The target was a PPM-type phosphatase domain-containing protein from Actinomycetes.

Target sequence: MTVTADGRTHVGLVRKRNEDAHLVGRHLLAVADGLGGHVAGDVASSTAIDAVRAFDRPIAPADLAVHLGRAVAAANDALLEVTSARPECAGMGTTLVGLAWAGNIAIVVNIGDSRAYLLRGGELRQISEDHVYGNLVGGAERVPELPGRLSRFLDGRRDGRSPDLVPLVVLPGDRLLLCSDGLSNPVPDGTIAAALGRPARAGDVAERLVALALERGGPDNVTVVVADVE

Starting minibinder sequence: SDFNVMLRILAESRGGKVKFTDDQFEIFKELGKKDFEENKDKYKKAGLDLDEVEKMLNSDDKDEMIELAIEVYANQ

The predicted pose of the binder on its target:
Amino acid sequence: MTVTADGRTHVGLVRKRNEDAHLVGRHLLAVADGLGGHVAGDVASSTAIDAVRAFDRPIAPADLAVHLGRAVAAANDALLEVTSARPECAGMGTTLVGLAWAGNIAIVVNIGDSRAYLLRGGELRQISEDHVYGNLVGGAERVPELPGRLSRFLDGRRDGRSPDLVPLVVLPGDRLLLCSDGLSNPVPDGTIAAALGRPARAGDVAERLVALALERGGPDNVTVVVADVE
Amino acid sequence: SDFNVMLRILAESRGGKVKFTDDQFEIFKELGKKDFEENKDKYKKAGLDLDEVEKMLNSDDKDEMIELAIEVYANQ
Repeated sequence: MTVTADGRTHVGLVRKRNEDAHLVGRHLLAVADGLGGHVAGDVASSTAIDAVRAFDRPIAPADLAVHLGRAVAAANDALLEVTSARPECAGMGTTLVGLAWAGNIAIVVNIGDSRAYLLRGGELRQISEDHVYGNLVGGAERVPELPGRLSRFLDGRRDGRSPDLVPLVVLPGDRLLLCSDGLSNPVPDGTIAAALGRPARAGDVAERLVALALERGGPDNVTVVVADVE
Repeated sequence: SDFNVMLRILAESRGGKVKFTDDQFEIFKELGKKDFEENKDKYKKAGLDLDEVEKMLNSDDKDEMIELAIEVYANQ
């Protein structure tokens, strides 16, 4: 299987700083959505992406899960190193959604509420499950605003914050999307599906998806990575 | 085989971290059924009851199916 990918990022129309980061590697794709006050969010997302870049290399299909687990651990360790050296970054964190593949097996890794989607046969499905309290805690709707709040993200702590791993058998013609919530919050799934379904190159689709988020007010940083399985 | 690759992924990731979508779970079951039908001697050598293996491969219980898959990998 050959995977061709491209990505786009934009600060949006409301935020002053882009706290998203992404990787379009030869063997690894990722999106990170940084959390924290002042510059800490962009430090967090860029630190995580820089750490996982070392894992952008070919790997045997059966080693994919261990490989991605090590990449996430390395990102988490890098965050710890920064917060230990720079106390002003304390409390910073980031989401991370990634994709690695070998043969016709792919694995999505996810921690946080950034998302992975699969378009297959014209049908869009979310592959990742958002790490928000609404998905974790029964009765979360009884506390205002709690259902949408992040329940898990990378912040350097080693307290059992495991990512989700979603294995896939991929087929030629599959299109995958990794994105920050700057896309998925303002843009309806049907509109995302229509953009992904266009017979266009990954980069043109990525550019269109960012434009759709901006057309809906650009309320947050928006980052997308589109991958084609051939 | 793709089933054997998926088995190793499950065994090394401790099934609690691995999440199948519904459609990927059905694909995994189909791969497992084909592997079982073509390689019954492998399953018998692993000490598994062939009737129980077939029952589990037809189950809708993801946890049972994953447990069986991990046990088969561990005995290879």

All the structures and outcomes described here came from a model's predictions, and none was measured in an experiment.

The first variant changed the binder's arginine 8 to phenylalanine and isoleucine 27 to tyrosine, and the predicted loss was large. Arg8, in helix 1, had rested on the target's Ala62 and formed a salt bridge with Asp63, which a phenyl ring cannot do. Ile27, in helix 2, had touched the target's Val169. The model could not place the variant reliably, and the starting design remained the incumbent.

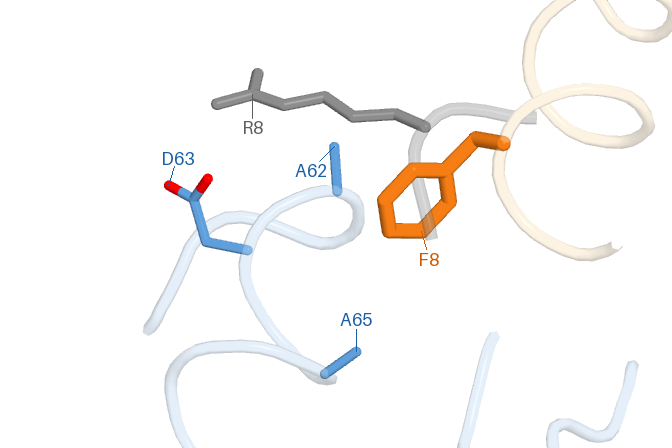
Arginine 8 to phenylalanine, laid onto the earlier pose near Ala62 and Asp63, with the old side chain gray, the new one orange and target residues blue. Only one of the repeated predictions is pictured each time, with dashes for its possible hydrogen bonds; some don't hold up in repeat predictions, and the text doesn't count them.

Swapping arginine 8 to methionine and glutamate 12 to aspartate was predicted to weaken binding greatly, leaving no dependable pose. Methionine kept a long side chain but lacked the charge to pair with the target's Asp63. Glu12, a turn further along helix 1, had sat close to that same acid, and aspartate kept the negative charge.

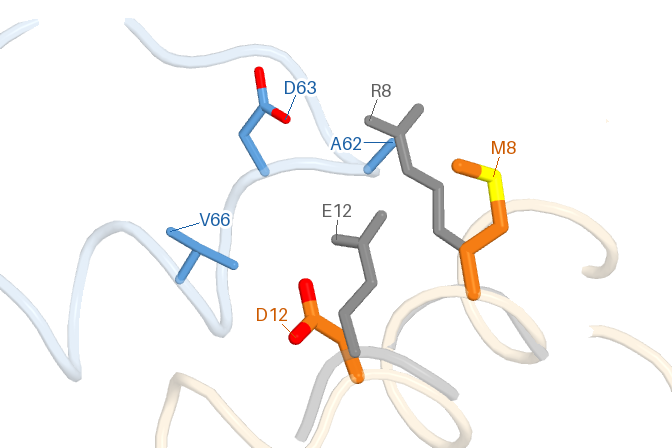
Arginine 8 to methionine and glutamate 12 to aspartate, with the target's Ala62, Asp63 and Val66.

With glutamine 24 to arginine and isoleucine 27 to tyrosine, the binder was far less likely to bind, by the model. Gln24, in helix 2, had lain against the target's Leu168 and hydrogen-bonded to the backbone of Val169. Both replacements were bulkier and may have crowded this strand, but the placement was too uncertain to tell.

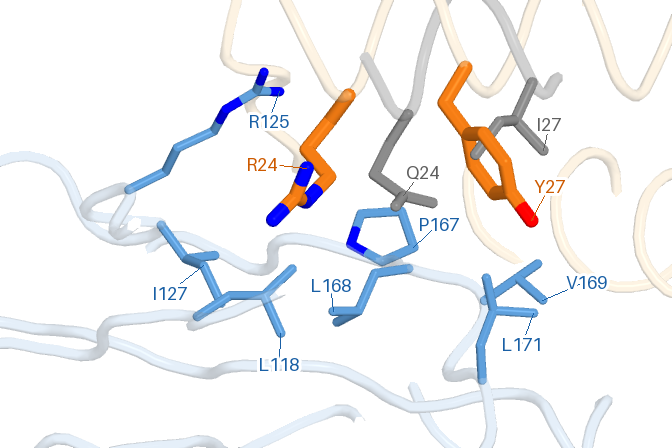
Glutamine 24 to arginine and isoleucine 27 to tyrosine, near the target's Pro167, Leu168 and Val169.

Glutamine 24 to tyrosine, paired with leucine 31 to asparagine, had a strongly negative predicted effect, and no clear binding mode emerged. A rigid ring replaced the amide that had reached the target's backbone at Val169. Leu31 had only grazed Val169, although making it polar could also have unsettled helix 2.

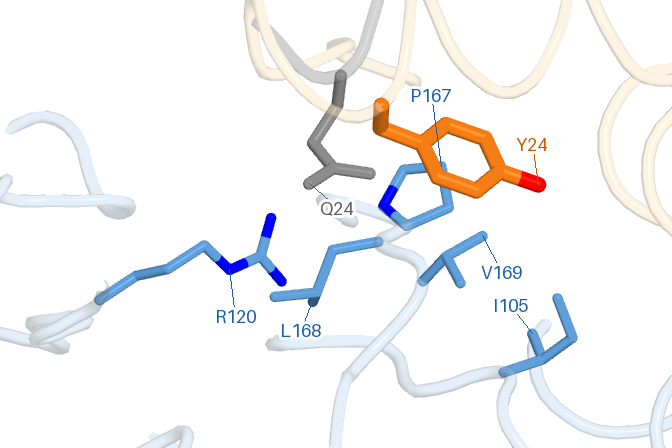
Glutamine 24 to tyrosine, with the target's Pro167, Leu168 and Val169.

Serine 13 to asparagine and valine 18 to tyrosine brought a large predicted loss. Both lay in the binder's loop between helices 1 and 2, where Ser13 had brushed the target's Ala65 and Leu165, and Val18 had sat on Pro167. Larger side chains may not have fitted, though there was no trustworthy pose in which to check.

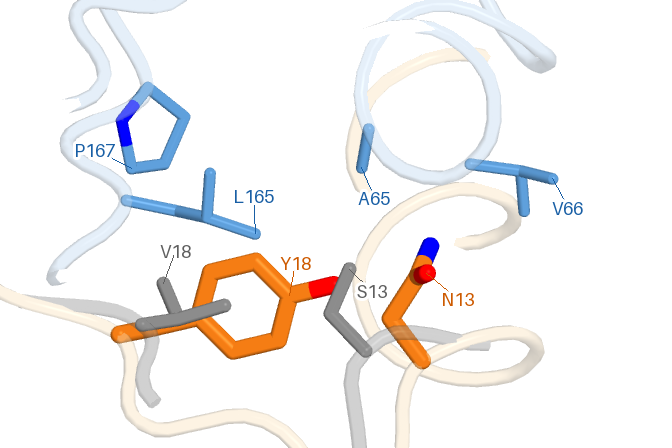
Serine 13 to asparagine and valine 18 to tyrosine, near the target's Ala65, Leu165 and Pro167.

Changing lysine 19 to arginine and glutamine 24 to asparagine was predicted to weaken binding severely, and the model did not settle on a complex. Lys19, in the loop, had formed salt bridges with the target's Glu129 and Asp164. Arginine preserved that charge, whereas asparagine, a carbon shorter than glutamine, may have fallen short of the Val169 backbone.

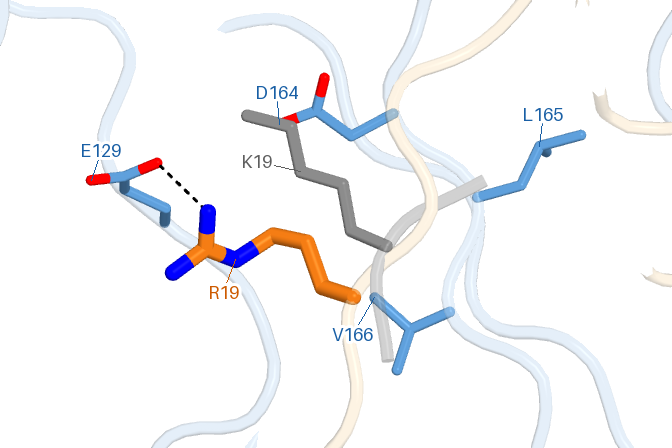
Lysine 19 to arginine, with the target's Glu129, Asp164 and Leu165.

For lysine 17 to methionine with phenylalanine 20 to methionine, the predicted effect was again strongly negative. Lys17 had leaned on the target's Ser162 and made a backbone hydrogen bond with Leu165, while Phe20 had covered Pro167. Aromatic rings stack well on proline, and methionine was perhaps a poor substitute, but the uncertain pose left the cause open.

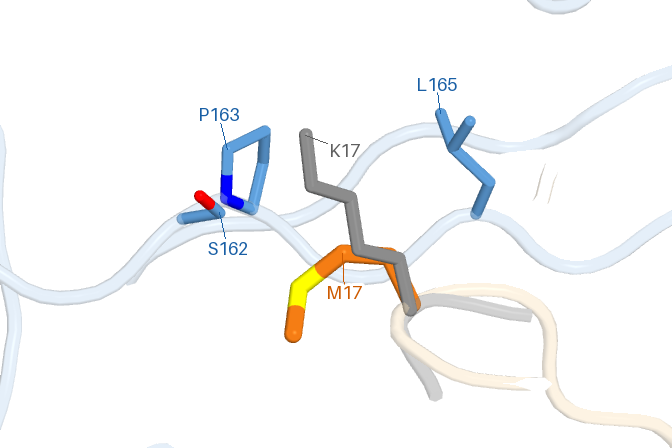
Lysine 17 to methionine, beside the target's Ser162, Pro163 and Leu165.

Glutamate 12 to aspartate combined with lysine 19 to aspartate made binding far less likely, by the model. No convincing complex was found. The swap at 19 put a negative charge where lysine had paired with the target's Glu129 and Asp164, so repulsion was a plausible cause.

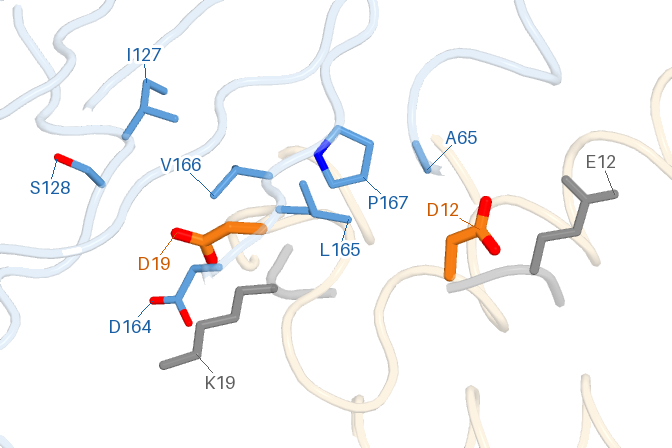
Lysine 19 to aspartate and glutamate 12 to aspartate, laid onto the earlier pose near the target's Ala65, Asp164 and Leu165.

Arginine 8 to lysine and lysine 19 to arginine left predicted binding essentially unchanged, and the starting design stayed the incumbent. Lys8 kept the contact with the target's Ala62 and the salt bridge to Asp63. Arg19 still paired with Glu129 and Asp164 and held the backbone hydrogen bond to Leu165. Since arginine was tolerated here, suspicion for the earlier loss involving Arg19 fell on its companion, Asn24.

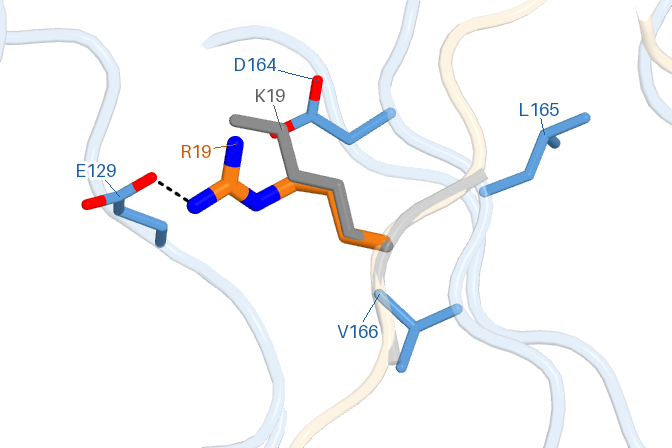
Lysine 19 to arginine, facing the target's Glu129 and Asp164.

Swapping lysine 17 to glutamine and lysine 19 to glutamine gave a predicted loss. Both residues kept their backbone hydrogen bonds to the target's Leu165, but Gln17 no longer touched Ser162, and Gln19 lay against Asp164 with neither salt bridge. Backbone pairing apparently could not make up for the missing side-chain interactions.

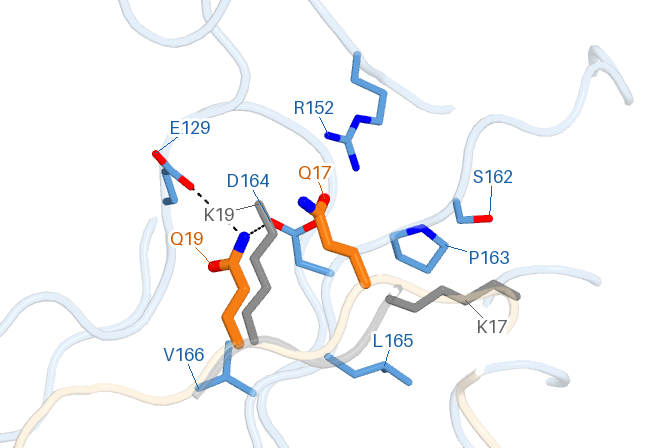
Lysine 17 to glutamine and lysine 19 to glutamine, with the target's Glu129, Ser162, Asp164 and Leu165.

Arginine 8 to lysine together with glutamate 12 to aspartate was predicted to strengthen binding, and this variant became the incumbent. Lys8 retained its contacts with the target's Ala62 and Asp63. The shorter Asp12 no longer crowded Asp63 and instead touched Val66, probably easing a repulsion. The earlier Met8 variant differed from this one only at position 8, so lysine was clearly favored over methionine there, perhaps for its charge.

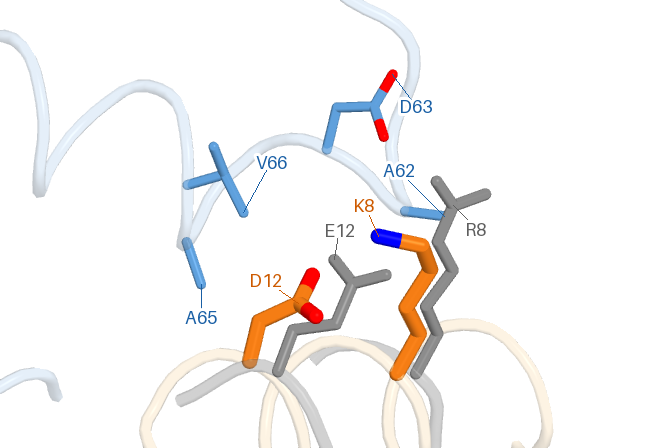
Arginine 8 to lysine and glutamate 12 to aspartate, against the target's Ala62, Asp63 and Val66.

On that background, glycine 16 to phenylalanine and lysine 17 to glutamate produced a predicted gain and were carried forward. Gly16, in the loop, had made no lasting contact, whereas the new ring nestled among the target's Leu68, Gly69, Val109, Pro163 and Leu165. Glu17 formed a salt bridge with Arg152 and added a backbone hydrogen bond with Pro163 to the one with Leu165.

There were costs: Glu17 sat near the like-charged Asp164 of the target, Lys8 lost its salt bridge to Asp63, and Val18 left Pro167. The hydrophobic burial and new polar pairing presumably outweighed these, though the two swaps' shares could not be separated.

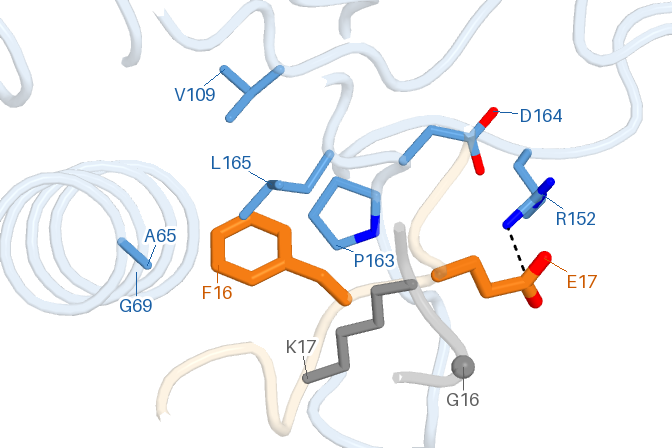
Glycine 16 to phenylalanine and lysine 17 to glutamate, among the target's Gly69, Val109, Arg152, Pro163 and Leu165.

The predicted effect of lysine 8 to glutamine with lysine 19 to leucine was negative. Gln8 touched the target's Ala62 just as the incumbent's lysine had. Leu19 kept the Asp164 contact and the Leu165 backbone bond and reached Val166, but gave up the salt bridge with Glu129. As with the other variants that removed this positive charge, the result suggested that it mattered.

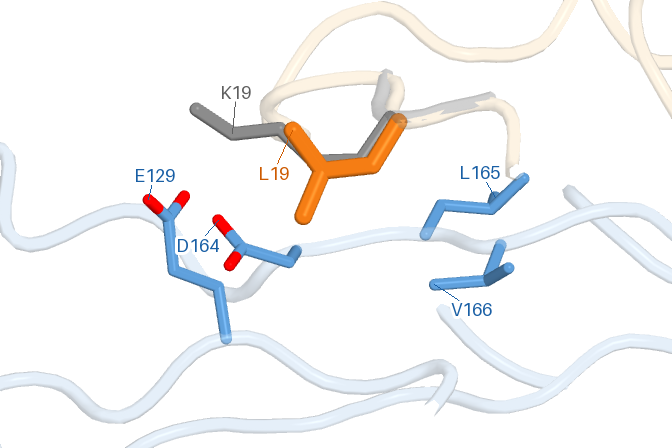
Lysine 19 to leucine, with the target's Glu129, Asp164 and Val166.

Phenylalanine 20 to valine and isoleucine 27 to phenylalanine left the binder less likely to bind, by the model. The small Val20 lost touch with the target's Pro167, while Phe27 simply took over the contact with Val169. Uncovering the proline was the more evident cost, in keeping with the earlier loss involving Met20.

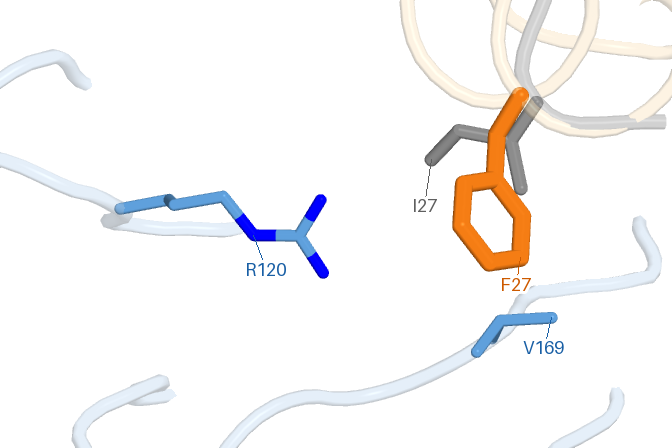
Isoleucine 27 to phenylalanine, near the target's Arg120 and Val169.

Methionine 6 to isoleucine and threonine 21 to isoleucine yielded a predicted gain, giving a new incumbent. Ile6, in helix 1, stayed on the target's Ile105 but let go of Pro167. Ile21, in the loop, kept threonine's contact with Ile127 and extended to Val166, both suitable partners for a nonpolar side chain. The binder's unchanged Phe28 also came to lie on Pro167 and Val169, so the benefit may have come partly from a wider repacking.

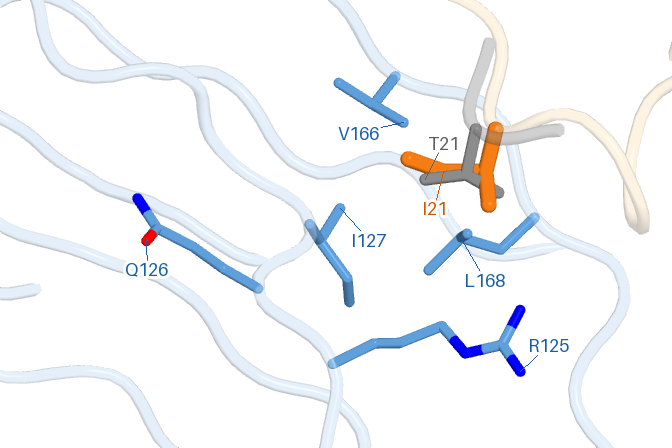
Threonine 21 to isoleucine, beside the target's Ile127 and Val166.

Leucine 10 to isoleucine with alanine 46 to glutamate was predicted to weaken binding, and the incumbent stood. Neither position, in helices 1 and 3 respectively, made steady contact with the target before or after. The contacts did not explain the loss, which may have arisen within the binder's own fold.

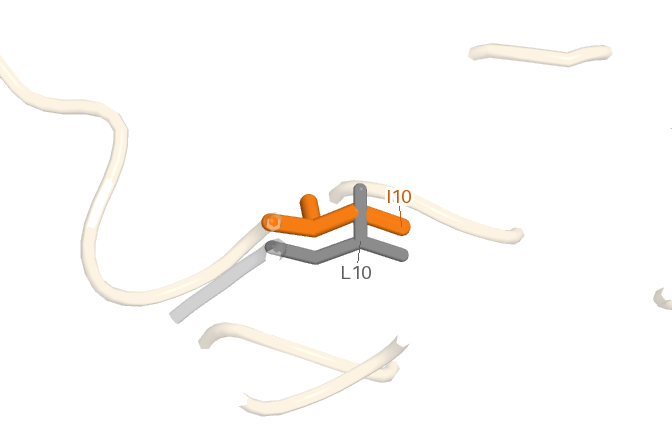
Leucine 10 to isoleucine, with no target residue close enough to be drawn.

The best design overall therefore carried Ile6, Lys8, Asp12, Phe16, Glu17 and Ile21. It had a confidently modelled interface and was predicted to bind far better than the starting design.

Final sequence: SDFNVILKILADSRGFEVKFIDDQFEIFKELGKKDFEENKDKYKKAGLDLDEVEKMLNSDDKDEMIELAIEVYANQ

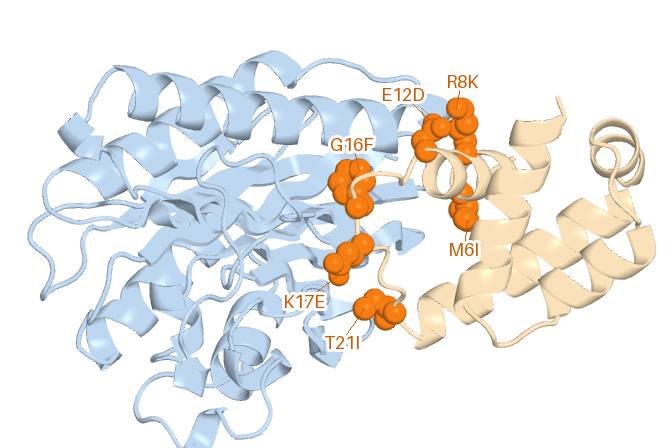
The whole final complex, with the target pale blue, the binder pale orange and the side chains that differ from the start as orange spheres.

For this target, the predictions favored a binder loop that paired its backbone, at positions 17 and 19, with the target's Pro163 and Leu165. Along that loop they favored an aromatic ring at 16 in the hydrophobic site around Leu68 and Val109, an acid at 17 for Arg152, and a positive charge at 19 for Glu129. Phenylalanine at 20 suited Pro167, and isoleucine at 21 suited Ile127 and Val166.

In helix 1, the favored pattern was nonpolar residues at 5, 6 and 9 against the target's Pro61, Ile105 and Ile107, a basic residue at 8, and a short aspartate at 12 that stayed clear of Asp63. In helix 2, it was Gln24 bonding to the Val169 backbone, with Ile27 and Phe28 covering the same strand.

The predictions argued against removing the positive charge at 8 or 19, giving up the ring at 20, replacing Gln24 or putting an aromatic residue at 27. Because swaps always came in pairs, most of these preferences for single positions remained inferences.